The target was the CRISPR-associated protein Cas2 from Pseudomonadota.

Target sequence: MTTFVLTYDLIKNKDYPTLWDELEKLGAHRALDSFWLISVKNSAKEVHAHFKNFIDKDDKVWVSELTTNNWYTGANAGTNAWIKANAPAR

Starting binder sequence: NSSGLKQPSPSAQAVRASMWLLYAVADDDVPNRERRRVARLVRRVVRSVRRAGGGSRSARAALRLARGARAAAERKIEENRRRQ

Co-folded model of the target and the binder:
Amino acid sequence: MTTFVLTYDLIKNKDYPTLWDELEKLGAHRALDSFWLISVKNSAKEVHAHFKNFIDKDDKVWVSELTTNNWYTGANAGTNAWIKANAPAR
Amino acid sequence: NSSGLKQPSPSAQAVRASMWLLYAVADDDVPNRERRRVARLVRRVVRSVRRAGGGSRSARAALRLARGARAAAERKIEENRRRQ
Repeated sequence: MTTFVLTYDLIKNKDYPTLWDELEKLGAHRALDSFWLISVKNSAKEVHAHFKNFIDKDDKVWVSELTTNNWYTGANAGTNAWIKANAPAR
Repeated sequence: NSSGLKQPSPSAQAVRASMWLLYAVADDDVPNRERRRVARLVRRVVRSVRRAGGGSRSARAALRLARGARAAAERKIEENRRRQ
């Protein structure tokens, strides 16, 4: 299991219900408004390619691995609990 | 659930969701709405474990953990409600 950061700029002002539904189905956590934590057995490239299917061609998305070398302030409630249950692999 | 990403077995998913719920119970800063949201995920994964054949040793262990986590969450939610 590898922990990833997914972050995005959704350029078009429109609803993305399939994106939100997919993130919830994966047990992802919204740590900041456009910043989600995900735990899966894939590479960052595979995660990126997967989420491209849920956004428009003009939208921007970034996927990076989260490691134990991270720090944050003011994340949404439950971020600590999620990270404890889905600890970074390294 | 078949999202196209590689997820662990239903039993492993249930263990992880249950641990997420237990950590959310232990963290007093987590609001009840969030505890309820994680509990809904635990219920969903429990259904997946049962559909996959819940009789294996690992499936039975995962179901026991999920039952315990949900009970702890219910108790914590009620305790917080009474303090308000």

Every structure and binding outcome here was a prediction from a modeled interface, not a measurement.

In round 1, the binder mutations Leu5 to Tyr, Tyr23 to Ala and Asp29 to Thr likely made a far looser binder than the starting design, the first incumbent. Leu5, in a loop, had nestled among target Leu26, Val40, Asn42 and His50. Tyr23, on helix 1, had rested on target Ala81, Lys84 and Ala85, while loop residue Asp29 only grazed target Ala77. The variant had no reliable placement, perhaps because two packing sites were disturbed at once.

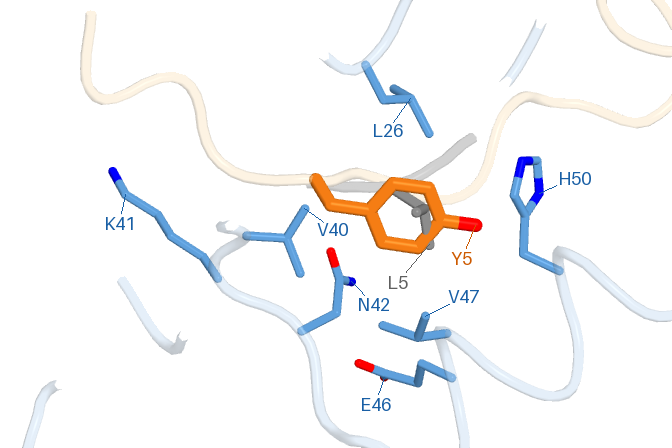
Binder Leu5 (gray) to Tyr (orange), with target residues including Leu26, Val40 and His50 in blue. Only one of the repeated predictions is pictured each time, with dashes for its possible hydrogen bonds; some don't hold up in repeat predictions, and the text doesn't count them.

In round 2, the predicted effect of Leu5 to Thr, Tyr23 to Asp and Arg44 to Asn was to weaken binding greatly. Binder Arg44, on helix 2, had hydrogen-bonded to the backbone of target Glu24 and Lys25. Asn has less reach, and the other mutations removed nonpolar surface, but no dependable complex emerged and the three effects could not be separated.

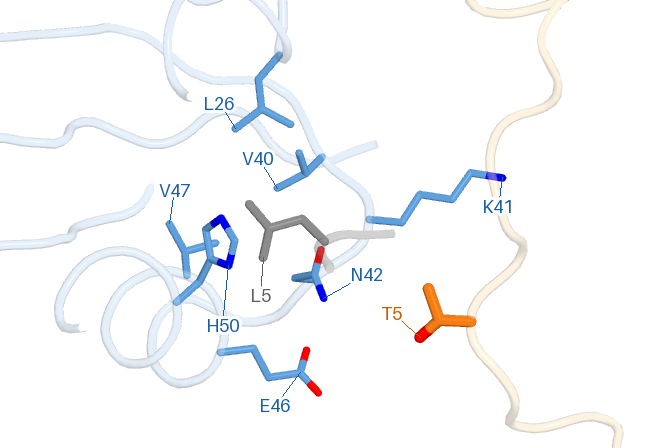
Leu5 to Thr, overlaid on the earlier pose, with target Leu26, Val40, Asn42 and His50.

Round 3, Gln7 to Leu, was computed to be neutral, so the incumbent stayed. Both side chains lay against target Leu26 from this loop position, although binder Trp20 lost contact with target Ala85. The amide of Gln7 therefore seemed dispensable.

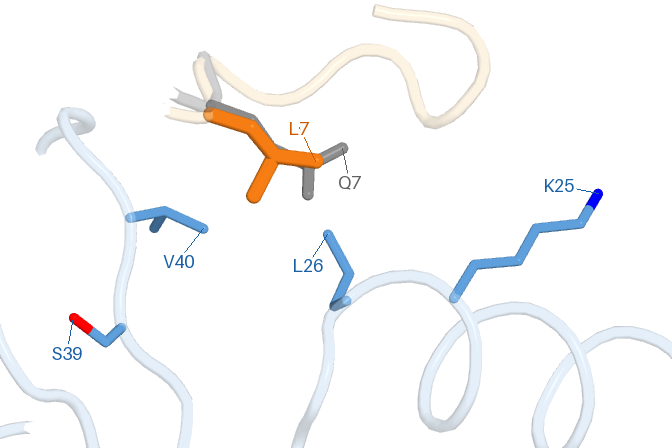
Gln7 to Leu, with target Lys25, Leu26, Ser39 and Val40.

In round 4, Gln7 to Ser likely made the binder far looser than the incumbent. The variant could not be placed with confidence. Since Leu had been tolerated, a reasonable inference was that Ser was too short to cover target Leu26.

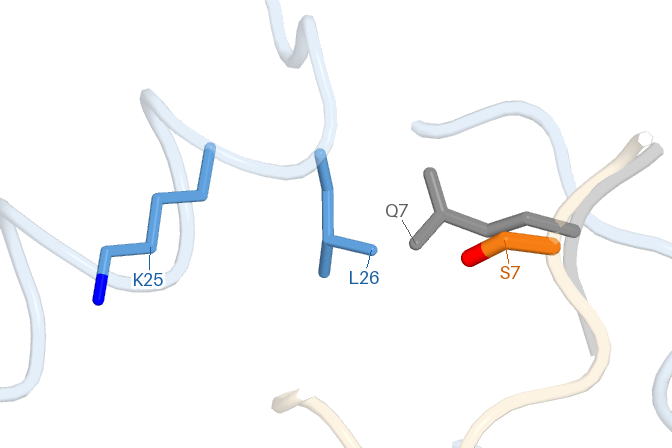
Gln7 to Ser, beside target Lys25 and Leu26.

What Pro8 to Asp did in round 5 was strengthen predicted binding. Asp kept this loop position's contact with target Met1 and added a salt bridge to target Lys41, suggesting that negative charge suited the site. Elsewhere, binder Leu5 gained target Val47, while binder Arg16 lost a hydrogen bond to target Ser39 and binder Trp20 left target Ala85. The Asp8 design became the incumbent.

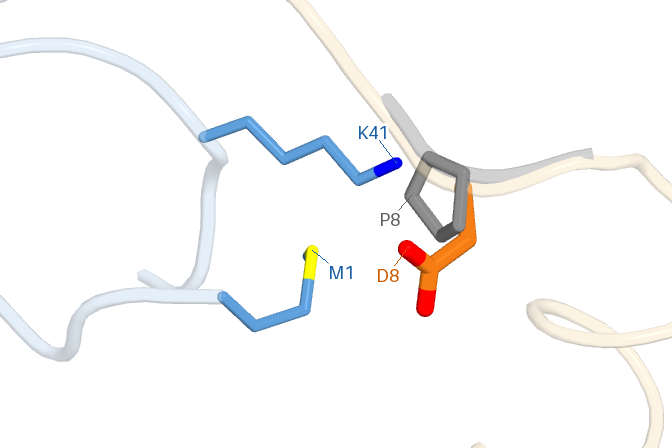
Pro8 to Asp, beside target Met1 and Lys41.

Round 6 combined Asp8 to Asn, Glu34 to Gly and Arg44 to Leu, and the prediction was strongly unfavorable. Asn lacked the charge to pair with target Lys41, and a Leu side chain could not hydrogen-bond to the backbone of target Glu24 and Lys25. Binder Glu34 had only brushed target His29 and Ala77, but Gly might have destabilized helix 2. With no trustworthy bound structure, each remained a possible cause.

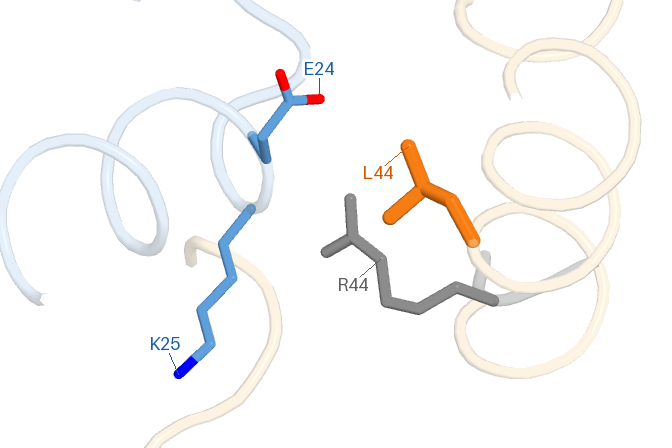
Arg44 to Leu, overlaid on the earlier pose, with target Glu24 and Lys25.

In round 7, Lys6 to Ser likely gave a looser binder. The loop's backbone hydrogen bonds to target Lys41 and Asn42 survived, but its packing against both disappeared. The long Lys chain apparently supplied useful surface, and the return of binder Trp20 to target Ala85 did not compensate.

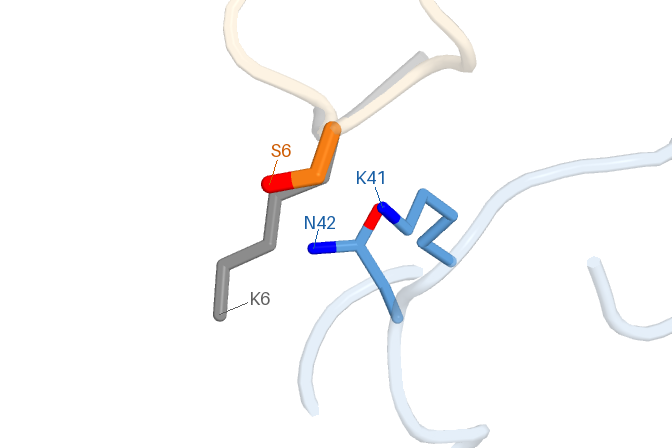
Lys6 to Ser, with target Lys41 and Asn42.

In round 8, Asp8 to Glu left predicted binding about as it was, and Asp8 stayed. Glu still touched target Met1 but made no salt bridge to target Lys41. Binder Ser3 gained a hydrogen bond to target Glu22, and binder Arg16 switched its hydrogen bond from target Asn86 to the backbone of target Ala85. These shifts may have offset the loss, or nearby negative charge may have sufficed without direct pairing.

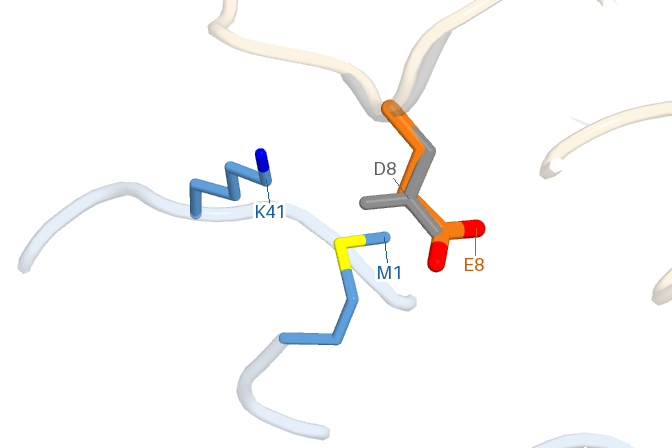
Asp8 to Glu, with target Met1 and Lys41.

Round 9 brought Gln7 to Thr, Asp27 to Met and Arg44 to Phe, a set computed to be highly unfavorable. Its bound arrangement was uncertain. Binder loop residue Asp27 had scarcely reached target Asn80, so suspicion fell more on the short Thr beside target Leu26 and on Phe, which could not replace the hydrogen bonds of binder Arg44.

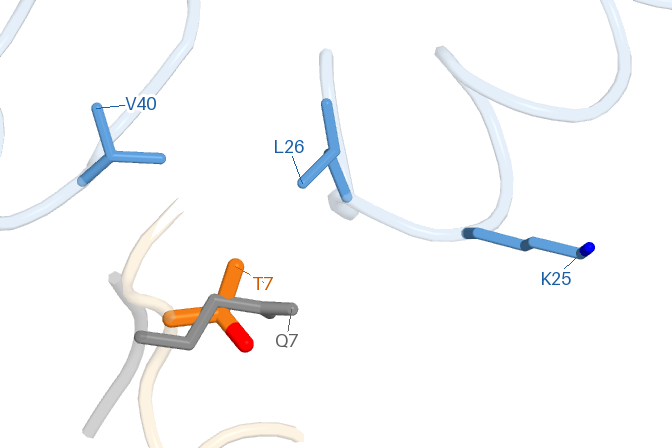
Gln7 to Thr, with target Lys25, Leu26 and Val40.

In round 10, Leu5 to Tyr alone likely made the binder far looser. Leu had occupied a site formed by target Leu26, Val40, Asn42, Val47 and His50, whereas Tyr yielded no convincing complex. Its larger, hydroxyl-tipped ring probably fitted poorly, which could also have accounted for round 1.

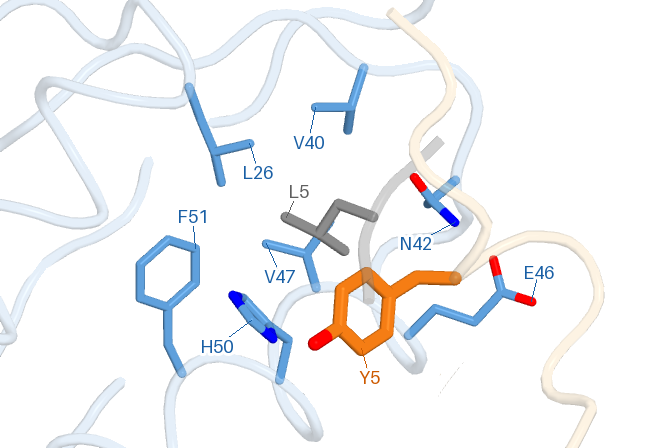
Leu5 to Tyr, among target Leu26, Val40, Val47, His50 and Phe51.

The modeled effect of Arg16 to Leu in round 11 was to weaken binding sharply. From helix 1, Arg had leaned on target Asn86 and hydrogen-bonded to it, while Leu merely skimmed target Ala85 and Asn86. Losing a polar contact without gaining firm packing may have been the cost in this design.

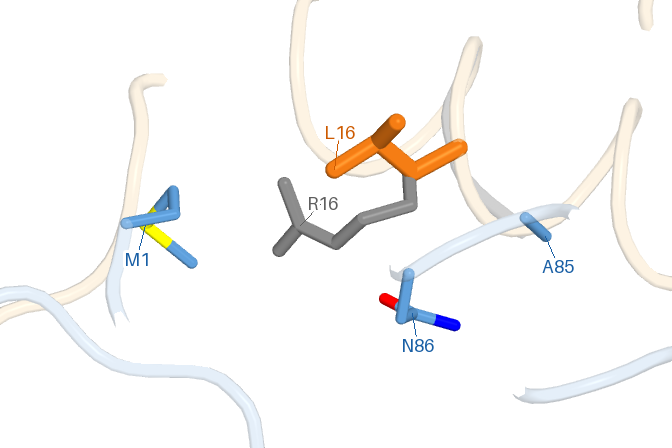
Arg16 to Leu, near target Met1, Ala85 and Asn86.

Round 12 joined Gln7 to Leu, Trp20 to Gln and Glu79 to Arg, with an unfavorable prediction. Binder Leu7 still met target Leu26, and position 79, on helix 3, had no lasting target contact either way. On helix 1, Gln20 kept the contacts of Trp with target Ala81 and Trp82 but dropped Gly27 and His29. Binder Asp27 gained a hydrogen bond to target Asn80 and a salt bridge to target Lys84, yet binder Pro31, Arg37 and Leu41 lost target Ala77, Glu24 and Gly27, respectively. No single mutation could be blamed for so broad a rearrangement.

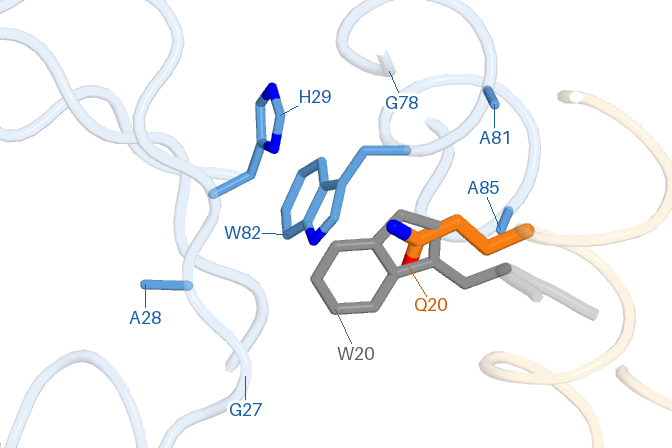
Trp20 to Gln, with target Gly27, His29, Ala81 and Trp82.

In round 13, Lys6 to Leu likely loosened the binder relative to the incumbent. Leu preserved the backbone hydrogen bonds and the packing against target Asn42, but not that against target Lys41. Ser had lost this contact too, suggesting that the reach of the unbranched Lys chain mattered.

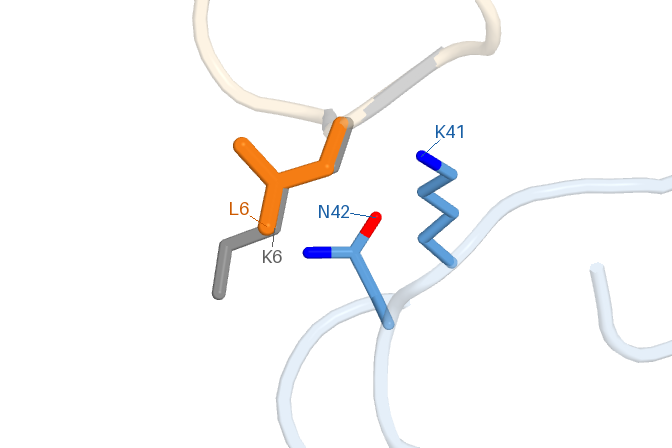
Lys6 to Leu, beside target Lys41 and Asn42.

What Leu5 to Gln did in round 14 was weaken predicted binding severely. No reliable binding geometry emerged. A polar amide would be costly to bury beside target Leu26, Val40 and Val47, so, taken with Tyr, the site appeared selective for both shape and nonpolar character.

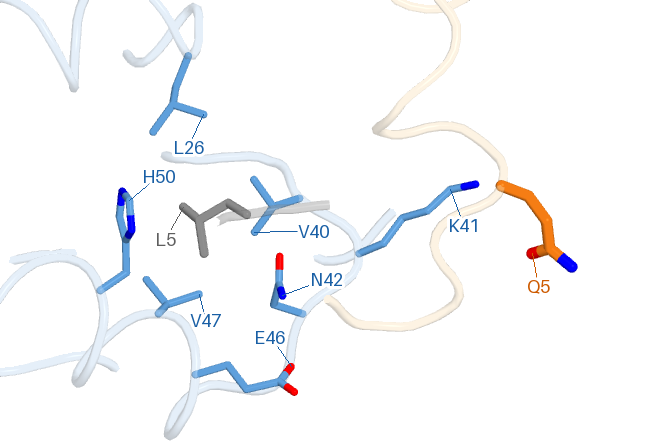
Leu5 to Gln, overlaid on the earlier pose, with target Leu26, Val40, Val47 and His50.

Round 15 combined Ser9 to Asp, Trp20 to Gln and Leu41 to Arg, and the prediction was favorable. Binder loop position 9 made no persistent target contact before or after. Gln20 retained only Trp82 of the target residues that Trp had covered. On helix 2, binder Arg41 stayed against target Gly27 and added a hydrogen bond to the backbone of target Lys25, while binder Arg44 lost its bonds to the target Glu24 and Lys25 backbone. Arg41 may have taken over that role, though its contribution was not isolated. All three mutations joined Asp8 in the new incumbent.

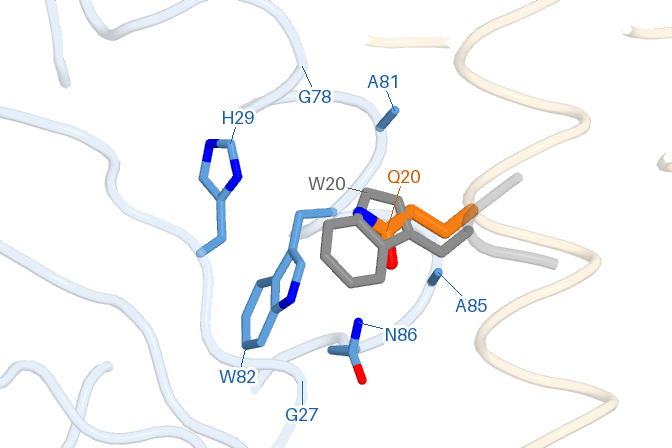
Trp20 to Gln, near target Gly27, His29, Ala81, Trp82 and Ala85.

In round 16, Glu34 to Ile likely made the binder neither tighter nor looser, and Glu stayed. In this incumbent Glu34 lay against target Ala77 and Gly78, while Ile kept only Ala77. Neither the charge nor the Gly78 contact seemed essential.

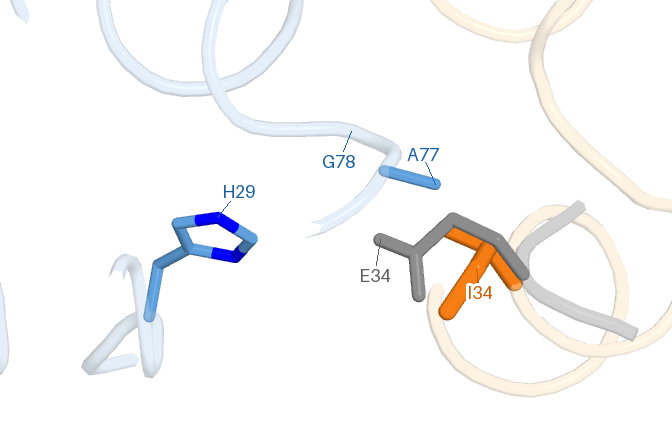
Glu34 to Ile, with target His29, Ala77 and Gly78.

In round 17, the computed effect of Gln20 to Trp was to weaken binding. Trp touched target Ala81 and Ala85 as well as Trp82, so the contacts did not explain the decline. This reversal did isolate position 20: alongside binder Asp9 and Arg41, Gln was preferred, despite its presence in the unfavorable set of round 12.

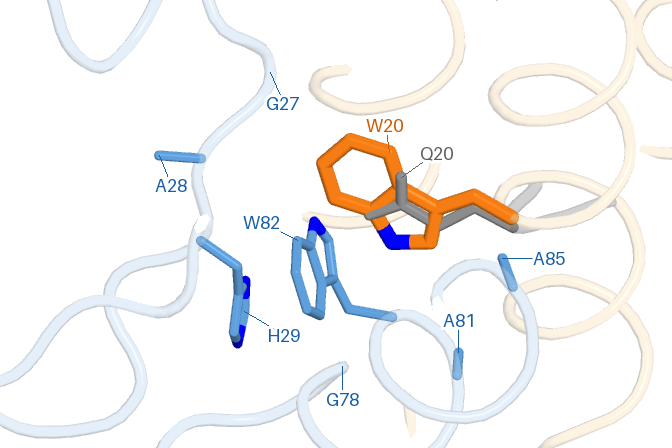
Gln20 to Trp, with target Ala81, Trp82 and Ala85.

Round 18, Gln20 to Phe, was predicted to be neutral, and Gln remained. Phe added target Gly78 and Ala81 to the Trp82 contact without benefit. Perhaps the site now accommodated a medium-sized side chain, polar or aromatic, more easily than the bulkier Trp.

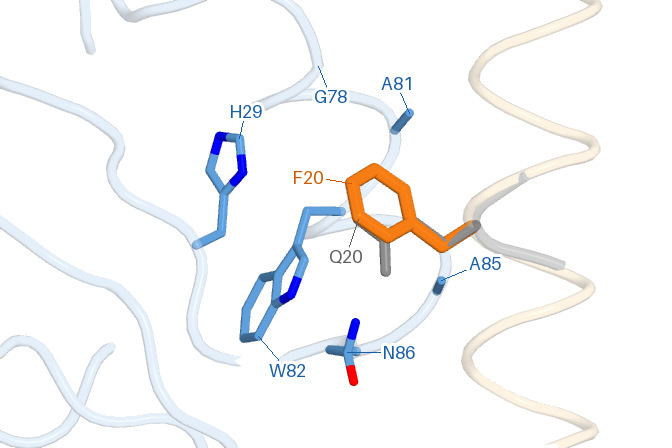
Gln20 to Phe, with target Gly78, Ala81 and Trp82.

In round 19, Arg16 to Thr likely left the binder about as tight as the incumbent, which was retained. By then Arg16 only brushed target Met1, Ala85 and Asn86. Thr settled against target Ala85, and binder Ser2 picked up target Leu26. Unlike in round 11, Arg had no hydrogen bond to lose, which might explain the milder outcome, although the replacement also differed.

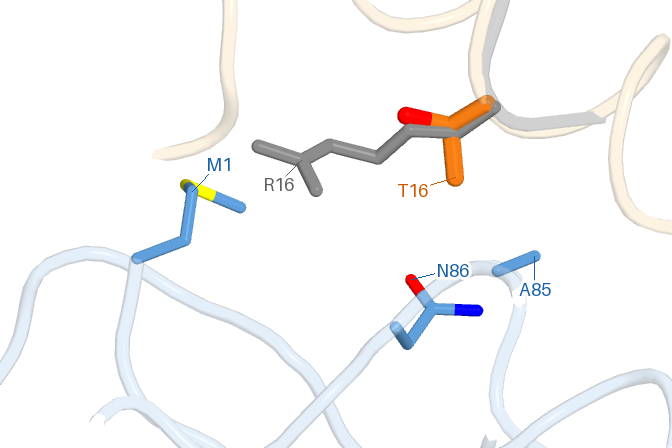
Arg16 to Thr, near target Met1, Ala85 and Asn86.

The best design overall came from round 15 and was predicted to bind far better than the start, with a confidently modeled interface. It carried Pro8 to Asp, Ser9 to Asp, Trp20 to Gln and Leu41 to Arg.

Final binder sequence: NSSGLKQDDPSAQAVRASMQLLYAVADDDVPNRERRRVARRVRRVVRSVRRAGGGSRSARAALRLARGARAAAERKIEENRRRQ

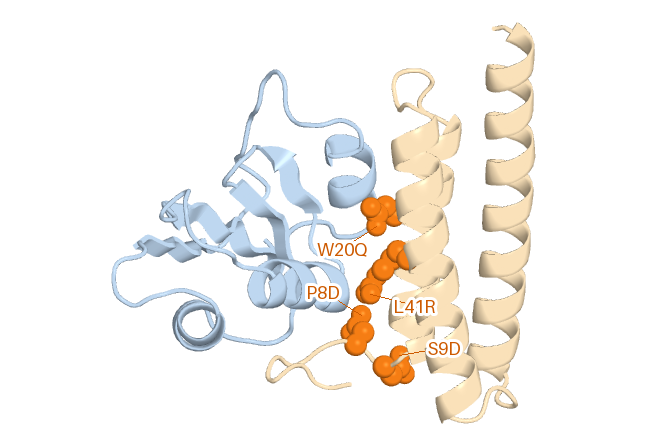
The final complex, with the target pale blue, the binder pale orange and side chains differing from the start as orange spheres.

Against Cas2, the predictions favored a closely fitted binder loop at positions 5 to 8. That meant Leu at 5 among target Leu26, Val40, Val47 and His50, a long Lys at 6 along target Lys41 and Asn42, Gln or Leu at 7 over target Leu26, and an acidic residue at 8 near target Lys41. They disfavored Tyr or Gln at 5, Ser or Leu at 6, and Ser at 7.

On the binder's helices, the predictions favored Gln or Phe over Trp at 20, against target Trp82, at least once binder Asp9 and Arg41 were present. The favored design also laid Tyr23 across target Ala81, Lys84 and Ala85 and extended Arg41 to the backbone of target Lys25, though neither position was tested alone. Binder position 34 tolerated Ile and position 16 tolerated Thr, but Leu at 16 was a change to avoid where Arg still hydrogen-bonded to target Asn86.